Q: This site on a bacterial redox protein asks a binder to satisfy a strand's backbone hydrogen bonds while covering hydrophobic side chains that lie beside charged ones.

The target is: MYELIGYEKFRNTPSVRFFDVTIATSNIRDLVFHEGPAVSPNNDEDGNWQFYLHPNQEDNLLALTGGRTFFLVNFAWEQPFHVVRLEAGKEILRLPPGTFHRSVSDPDGSLVLNQGVRTERGNIASEFRVYNSGTIPRLQRLLAQVQQPEETAPAIAPRAEVTELHSHTQYFAA

The starting minibinder, of 63 residues, is: MKPKIYQQRFEGIDFSDPILLKETVEAFFEMIKEGKLKDINEDPMTEEEMKEADEEIKKILGI

In silico complex, binder last:
Amino acid sequence: MYELIGYEKFRNTPSVRFFDVTIATSNIRDLVFHEGPAVSPNNDEDGNWQFYLHPNQEDNLLALTGGRTFFLVNFAWEQPFHVVRLEAGKEILRLPPGTFHRSVSDPDGSLVLNQGVRTERGNIASEFRVYNSGTIPRLQRLLAQVQQPEETAPAIAPRAEVTELHSHTQYFAA
Amino acid sequence: MKPKIYQQRFEGIDFSDPILLKETVEAFFEMIKEGKLKDINEDPMTEEEMKEADEEIKKILGI
Repeated sequence: MYELIGYEKFRNTPSVRFFDVTIATSNIRDLVFHEGPAVSPNNDEDGNWQFYLHPNQEDNLLALTGGRTFFLVNFAWEQPFHVVRLEAGKEILRLPPGTFHRSVSDPDGSLVLNQGVRTERGNIASEFRVYNSGTIPRLQRLLAQVQQPEETAPAIAPRAEVTELHSHTQYFAA
Repeated sequence: MKPKIYQQRFEGIDFSDPILLKETVEAFFEMIKEGKLKDINEDPMTEEEMKEADEEIKKILGI
């Protein structure tokens, strides 16, 4: 299941910053910037939604600025389709390996840090593939129920409960 | 204009250090400003990458 990981922002000043946002197991550090309401990955030429899928990578997504709406599909979940907000100052979004994900940034864009966890067993090239909903029948059928005009919200599965970050990094006053 | 997306991997950086995080973010935007990064939506998969993706999705979906 995807997870929402809470963290405390008890100091955020120009001279003192205490953020306990580190995912200790992470071995990947990606910055991803969207210029305004970018769609990632974009649709194909026929308007079919496309998704990223990381078979051997866990994502831990932290918005540094702005926000994004994520569209998640994982057929191992009791409810396979979810719509989840990622916003600066809110939770970290954790996606387990094998989760189809697509995002749309807010009108002002977004900057996201991905603290990924990649296993050594994966072919690194496979982690950046784009998957087209028009060519994957199981995904196409699921999305036929949920691809509505923007004014029509699909039935959305309940939001996951927030868990607190388990890092026990000592707090030091700067 | 079509919104662009930029992505860059940064190796060996300890993001628990907020100074390093800030410097990394600044370096990232400098790379964008200098035109060193492409819009990732305009970087299509190769035919080989597509074939590998098809095999991997079959494993994930059990087909």

How do they meet?

A: The binder's strand pairs with the target from Arg29 to Glu35, its first helix covers target Leu31, Phe33 and Leu111, and a loop and second helix reach target Arg129. All structures and changes in binding here are computed, not measured. Each design is built on the running best, initially the starting sequence.

Q: True or false: Phe28Tyr binds less tightly than the running best.

A: True, it is predicted to bind less tightly. Either ring, on the binder's first helix, rests against target Leu31, Phe33 and Leu111. Tyrosine adds hydrogen bonds to the backbone of target Leu31 and Phe33, but binder Asn41 loses its own to target Val39 and Asn42. Accommodating the hydroxyl may cost more than it returns.

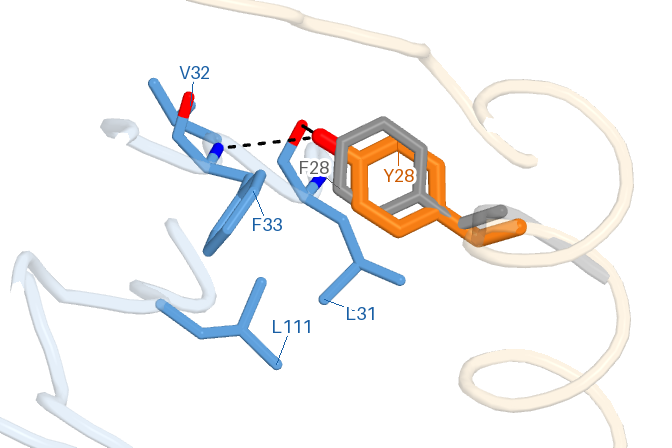
Phe28Tyr, old side chain gray and new orange, with target Leu31, Val32, Phe33 and Leu111 in blue. Only one of the repeated predictions is pictured each time, with dashes for its possible hydrogen bonds; the discussion ignores those that don't recur across predictions.

Q: I only want designs that improve binding. Does Ile13Trp with Phe28Ile and Glu56Ile qualify?

A: It doesn't; predicted binding falls sharply. Binder Ile28 keeps target Leu31 but no longer reaches Phe33 or Leu111. Loop residue Trp13 gains a backbone hydrogen bond with target Arg29, and position 56 stays against target Pro55. Losing the ring's coverage is a plausible cause, though it is not isolated.

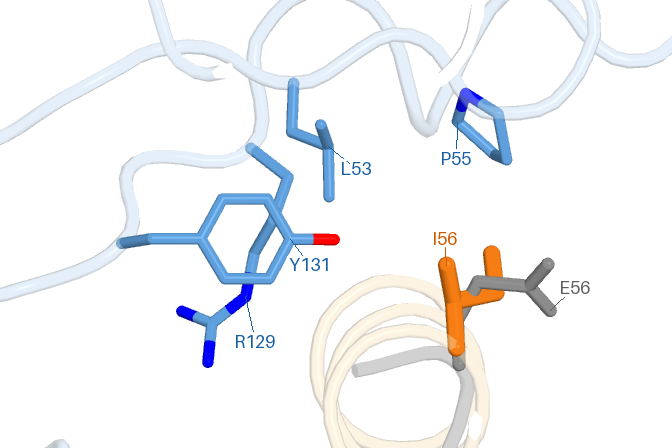
Glu56Ile with target Leu53, Pro55, Arg129 and Tyr131.

Q: Were the binder to carry Lys22Glu, how would it fare?

A: Likely on par with the running best. This first-helix lysine has no stable partner, and glutamate only grazes target Phe18, which may explain why reversing the charge matters little.

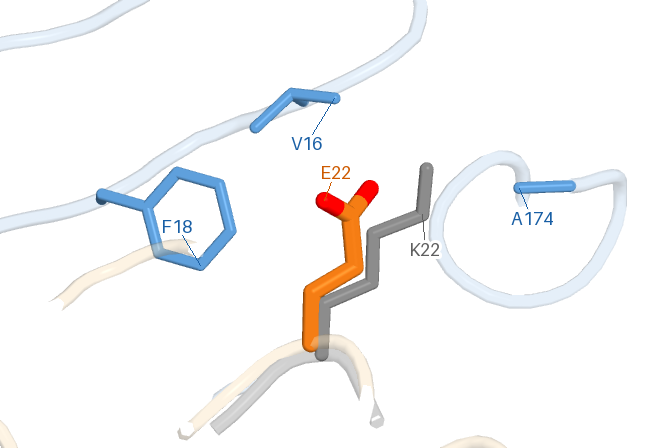
Lys22Glu with target Val16, Phe18 and Ala174.

Q: True or false: Glu30Leu weakens binding.

A: False; predicted binding is roughly equal. Neither side chain at this first-helix position engages the target consistently, so the added hydrophobic surface apparently has nothing to cover.

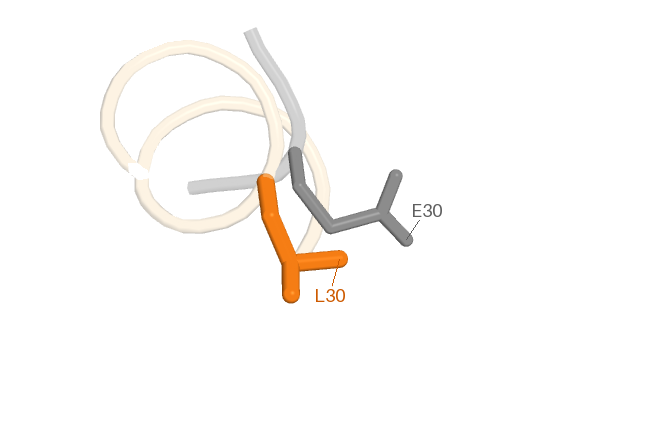
Glu30Leu, with no target residue near enough to draw.

Q: Does Ser16Ile qualify as an improvement?

A: It doesn't; predicted binding goes down. Both the small polar serine and the branched isoleucine in this binder loop merely brush target Thr22. The contacts don't explain the loss.

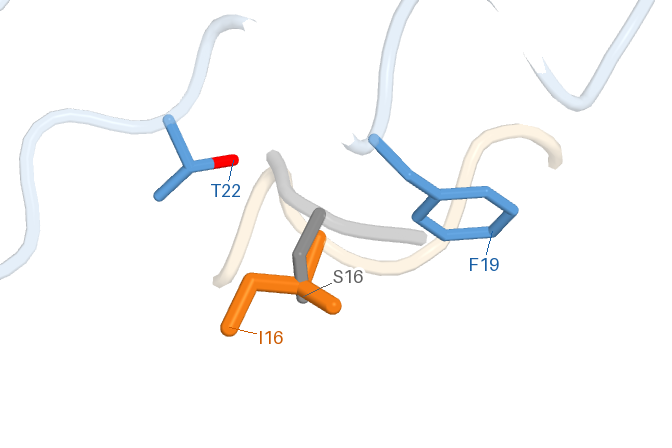
Ser16Ile with target Phe19 and Thr22.

Q: How would Ile5Val fare against the running best?

A: Likely about the same. On the binder's strand, isoleucine lies against target His34, Ala38 and Ser40. Valine, a carbon shorter, gives up Ala38 but keeps the others, which seems sufficient.

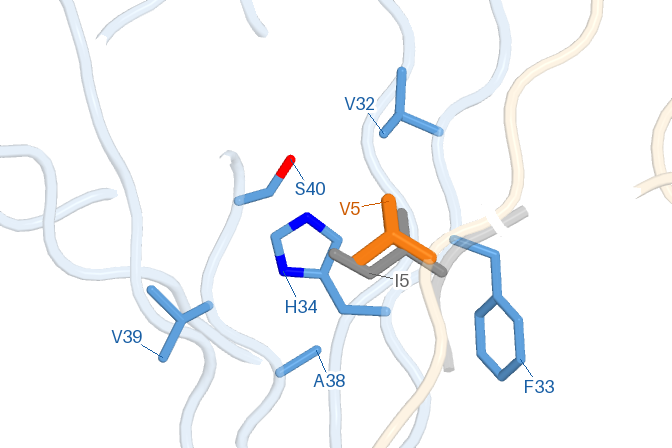
Ile5Val with target His34, Ala38, Ser40 and their neighbors.

Q: True or false: Met45Leu binds less tightly.

A: False; modelled binding is roughly equal. This binder loop position moves from target Arg129 and Val130 to Ala125, Phe128 and Arg129. Binder Met50 and Ala53 gain packing while Asn41 loses its hydrogen bonds to the target backbone, so gains and losses may cancel.

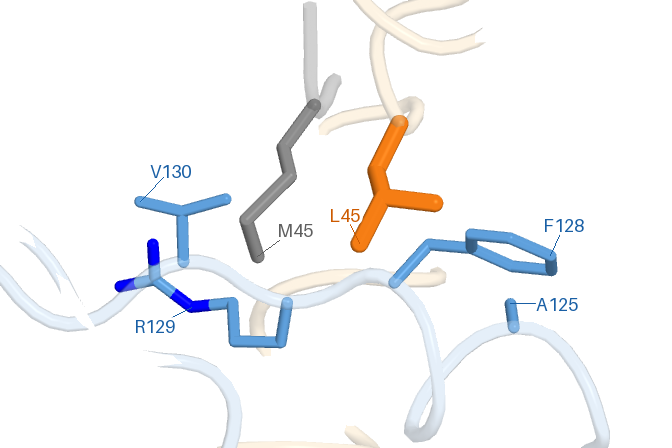
Met45Leu with target Ala125, Phe128, Arg129 and Val130.

Q: Does Ile5Val with Phe29Val and Glu56His make the cut?

A: It doesn't; predicted binding is flat. Binder Val5 again gives up target Ala38, and His56 stays on target Pro55. Shrinking binder Phe29 removes its contacts with target Phe33 and Leu111. That first-helix ring appears dispensable here, although new contacts, including binder Gln7 against target Asp30, may compensate.

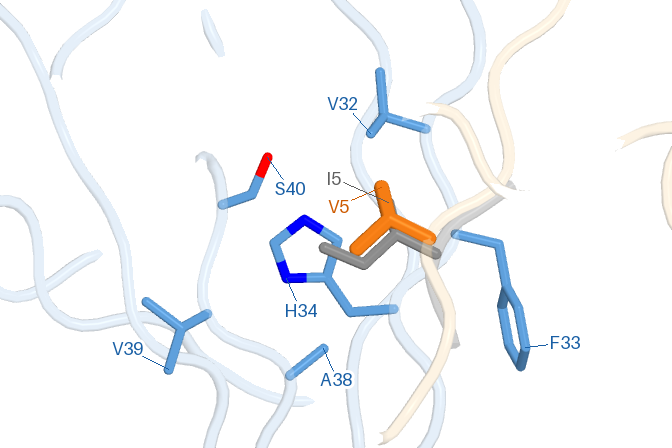
Ile5Val with target Val32, Phe33, His34, Ala38, Val39 and Ser40.

Q: Were the binder to carry Arg9Lys, how would it do?

A: Likely worse than the running best. The strand's arginine lies against target Ile28 and Asp30, forming a salt bridge with the latter. Lysine loses these contacts and sits near the positive charge of target Arg118. This suggests that charge alone is insufficient, and that arginine's reach and broad guanidinium group suit the site.

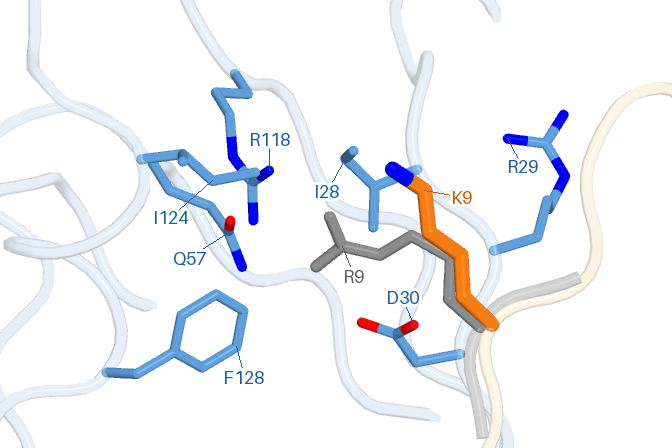
Arg9Lys with target Ile28, Asp30, Arg118 and surrounding residues.

Q: True or false: Lys4Ser with Ile5Val and Leu21Glu weakens binding.

A: True, and the predicted loss is large. Originally binder Lys4 pairs with the backbone of target Glu35, and first-helix Leu21 touches target Leu64. The new design cannot be placed reliably, so its contacts are unknown. Ile5Val is tolerated alone; a carboxylate beside a leucine could be costly, but Lys4Ser or the combination may also matter.

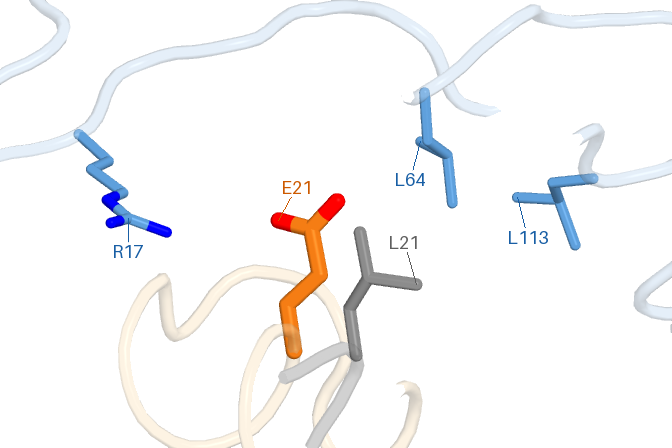
Leu21Glu, laid onto the earlier design's pose, with target Arg17, Leu64 and Leu113.

Q: Does Ile5Leu with Ile13Tyr and Glu52Leu count as a gain?

A: No; computed binding goes down. Binder Leu5 keeps isoleucine's partners, and position 13 still only skims target Arg29. On the second helix, Leu52 cannot keep glutamate's salt bridge to target Arg129. That is the most visible change, but it need not be the cause.

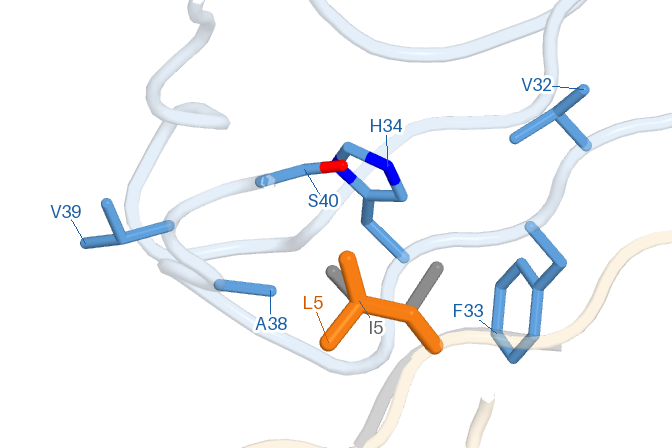
Ile5Leu with target His34, Ala38, Ser40 and their neighbors.

Q: How would Glu52Arg fare on its own?

A: Likely on par with the running best. The salt bridge to target Arg129 disappears, and the binder's new arginine settles against target Ala125. Since even charge reversal is tolerated, losing that bridge seems an incomplete explanation for the previous design.

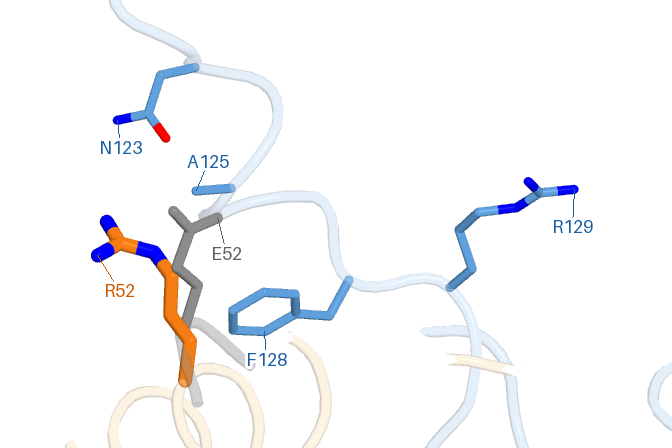
Glu52Arg with target Asn123, Ala125, Phe128 and Arg129.

Q: True or false: Gly12Asn with Thr24Val and Ile57Phe binds less tightly.

A: False; predicted binding is about equal. Binder position 12 still lacks a steady partner, and position 24 still grazes target Leu31. Second-helix Phe57 loses isoleucine's contacts with target Phe100, Tyr131 and Ile136. Either these contribute little, or gains such as binder Glu47 against target Ile124 offset them.

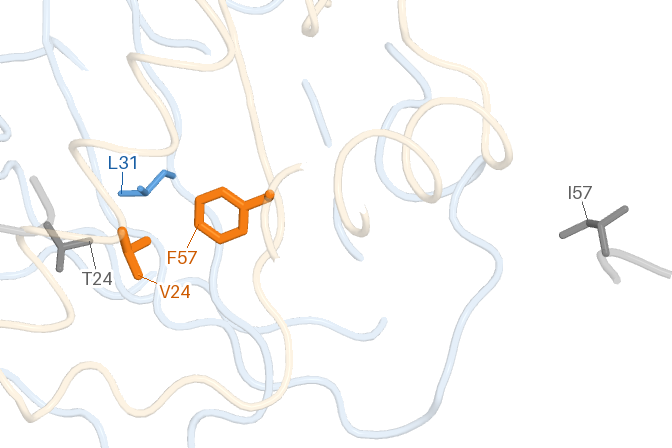
Ile57Phe and Thr24Val with target Leu31, the old binder laid onto the new pose.

Q: If I keep only improvements, does Pro3Lys with Phe28Ile and Glu52Asp qualify?

A: It doesn't; predicted binding drops steeply. Binder Lys3 retains target Pro37 and Ala38 and adds Glu35, while the shorter Asp52 loses target Arg129. Binder Ile28 again reaches only target Leu31. Its recurrence in a much weaker design strengthens the case for phenylalanine without proving it.

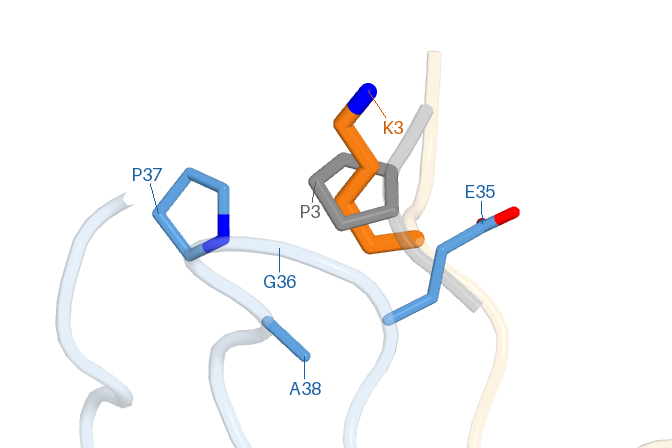
Pro3Lys with target Glu35, Gly36, Pro37 and Ala38.

Q: Were the binder to carry Phe15His, Asn41Phe and Met45Gln, what would happen?

A: It would likely fare far worse. With these loop substitutions, the binder shifts position. Its His15 keeps target Arg29 and Leu113, adding a hydrogen bond to Arg29. Its Phe41 loses asparagine's hydrogen bonds to target Val39 and Asn42 and, like Gln45, meets target Ile124 instead. The amide may help position the loop, but the effects cannot be separated.

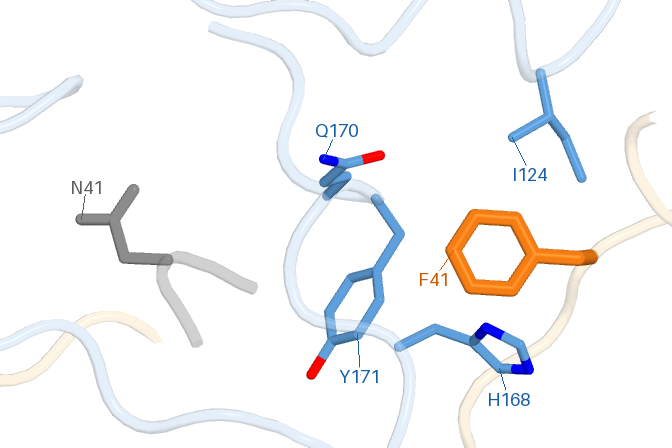
Asn41Phe with target Ile124, His168, Gln170 and Tyr171, the old binder laid onto the new pose.

Q: True or false: Tyr6Arg with Gln7Phe and Gln8Glu weakens binding.

A: True, by a wide predicted margin. In the running best, binder Tyr6 and Gln8 pair with the backbone of target Phe33 and Leu31, while Gln7 touches target Val32. No dependable arrangement emerges for the new design. Changing consecutive side chains may upset the pairing, even though the backbone supplies its hydrogen bonds.

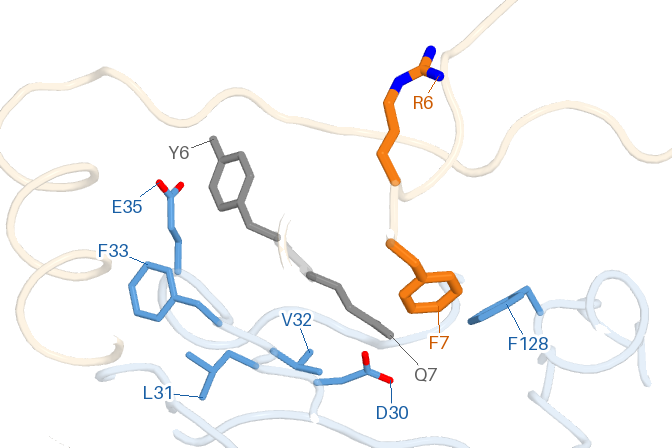
Gln7Phe and Tyr6Arg, laid onto the earlier design's pose, with target Asp30 through Phe33, Glu35 and Phe128.

Q: Does Gln8Leu qualify as an improvement?

A: It qualifies; predicted binding goes up, and this becomes the running best. Leucine keeps the backbone hydrogen bond with target Leu31. Nearby, binder Gln7 gains packing against target Asp30, and Phe10 against target Arg29 and Asp30, although binder Met45 and Glu52 lose packing against target Arg129. Leucine adds no contact itself, so it may help by seating the strand better.

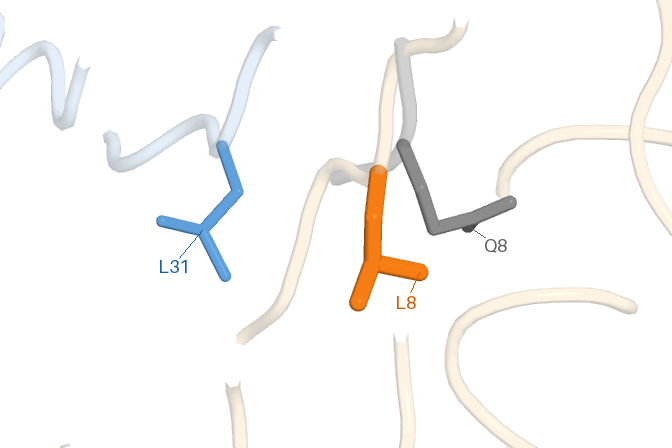
Gln8Leu with target Leu31.

Q: On that background, how would Gln7His with Leu8Val and Pro44Val fare?

A: Likely far worse. Binder His7 keeps glutamine's hydrogen bond to target Asp30 and adds contact with Phe128. Binder Val8 retains the backbone pairing, and Val44 stays on target Phe128. However, binder Asn41 loses its hold on target Val39 and Asn42. Removing a rigid proline may loosen that loop, but replacing Leu8 could also contribute.

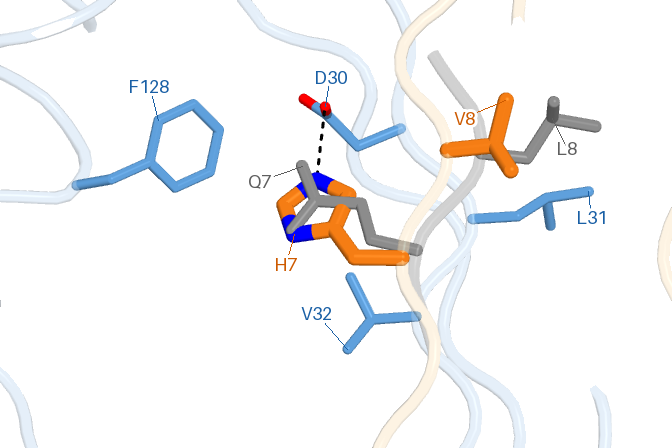
Gln7His and Leu8Val with target Asp30, Leu31, Val32 and Phe128.

Q: True or false: adding Phe15Leu, Lys22Glu and Ile63Leu to the Gln8Leu design weakens binding.

A: False; it is predicted to bind more tightly and becomes the running best. Binder Leu15 keeps target Arg29 and Leu113 and adds Gln115. Position 22 trades glancing contact with target Tyr171 and Phe172 for Ser15, while position 63 remains without a steady partner. A better fit of leucine in the loop is plausible, but no substitution can take sole credit.

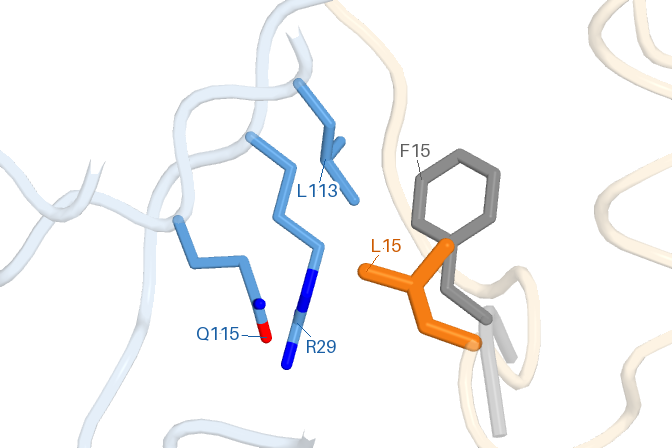
Phe15Leu with target Arg29, Leu113 and Gln115.

Q: Which design is best overall?

A: The one carrying Gln8Leu, Phe15Leu, Lys22Glu and Ile63Leu. It is predicted to bind far better than the start, with a confidently modelled interface.

Its sequence is: MKPKIYQLRFEGIDLSDPILLEETVEAFFEMIKEGKLKDINEDPMTEEEMKEADEEIKKILGL

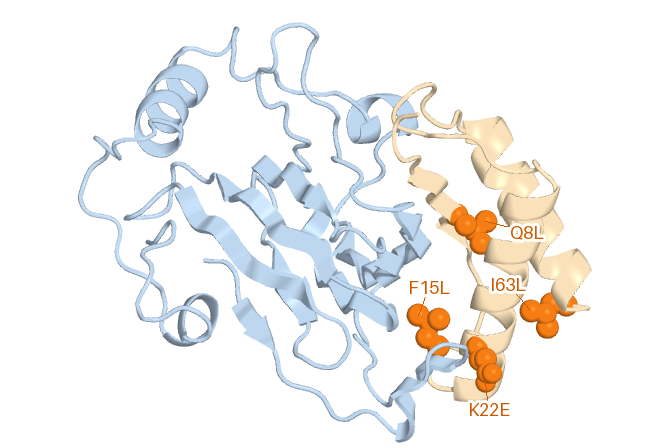
The final complex, target pale blue and binder pale orange, with side chains that differ from the start as orange spheres.

Q: What does this target want from a binder?

A: The predictions favor backbone pairing from binder positions 4, 6, 8 and 10 to target Glu35, Phe33, Leu31 and Arg29. Along that strand, they favor leucine at 8 and arginine at 9, which in the final design bridges to target Asp30 and Glu127. Position 5 accepts isoleucine or valine.

Beside the strand, they favor hydrophobic cover for target Leu31, Phe33 and Leu111, supplied by binder Phe28 with Val25, Phe29 and Ile32. In the loops, binder Leu15 meets target Leu113, Asn41 offers an amide to the target backbone, and Ile40, Pro44 and Met45 gather around target Phe128. Binder positions 22, 30 and 52 tolerate the individual charge changes tried.

The predictions argue against tyrosine at binder position 28, lysine at 9 and isoleucine at 16. Less certainly, because the evidence comes from combined substitutions, they discourage shrinking Phe28, putting a charge at 21, replacing Asn41 or Pro44, and rewriting the middle of the strand all at once.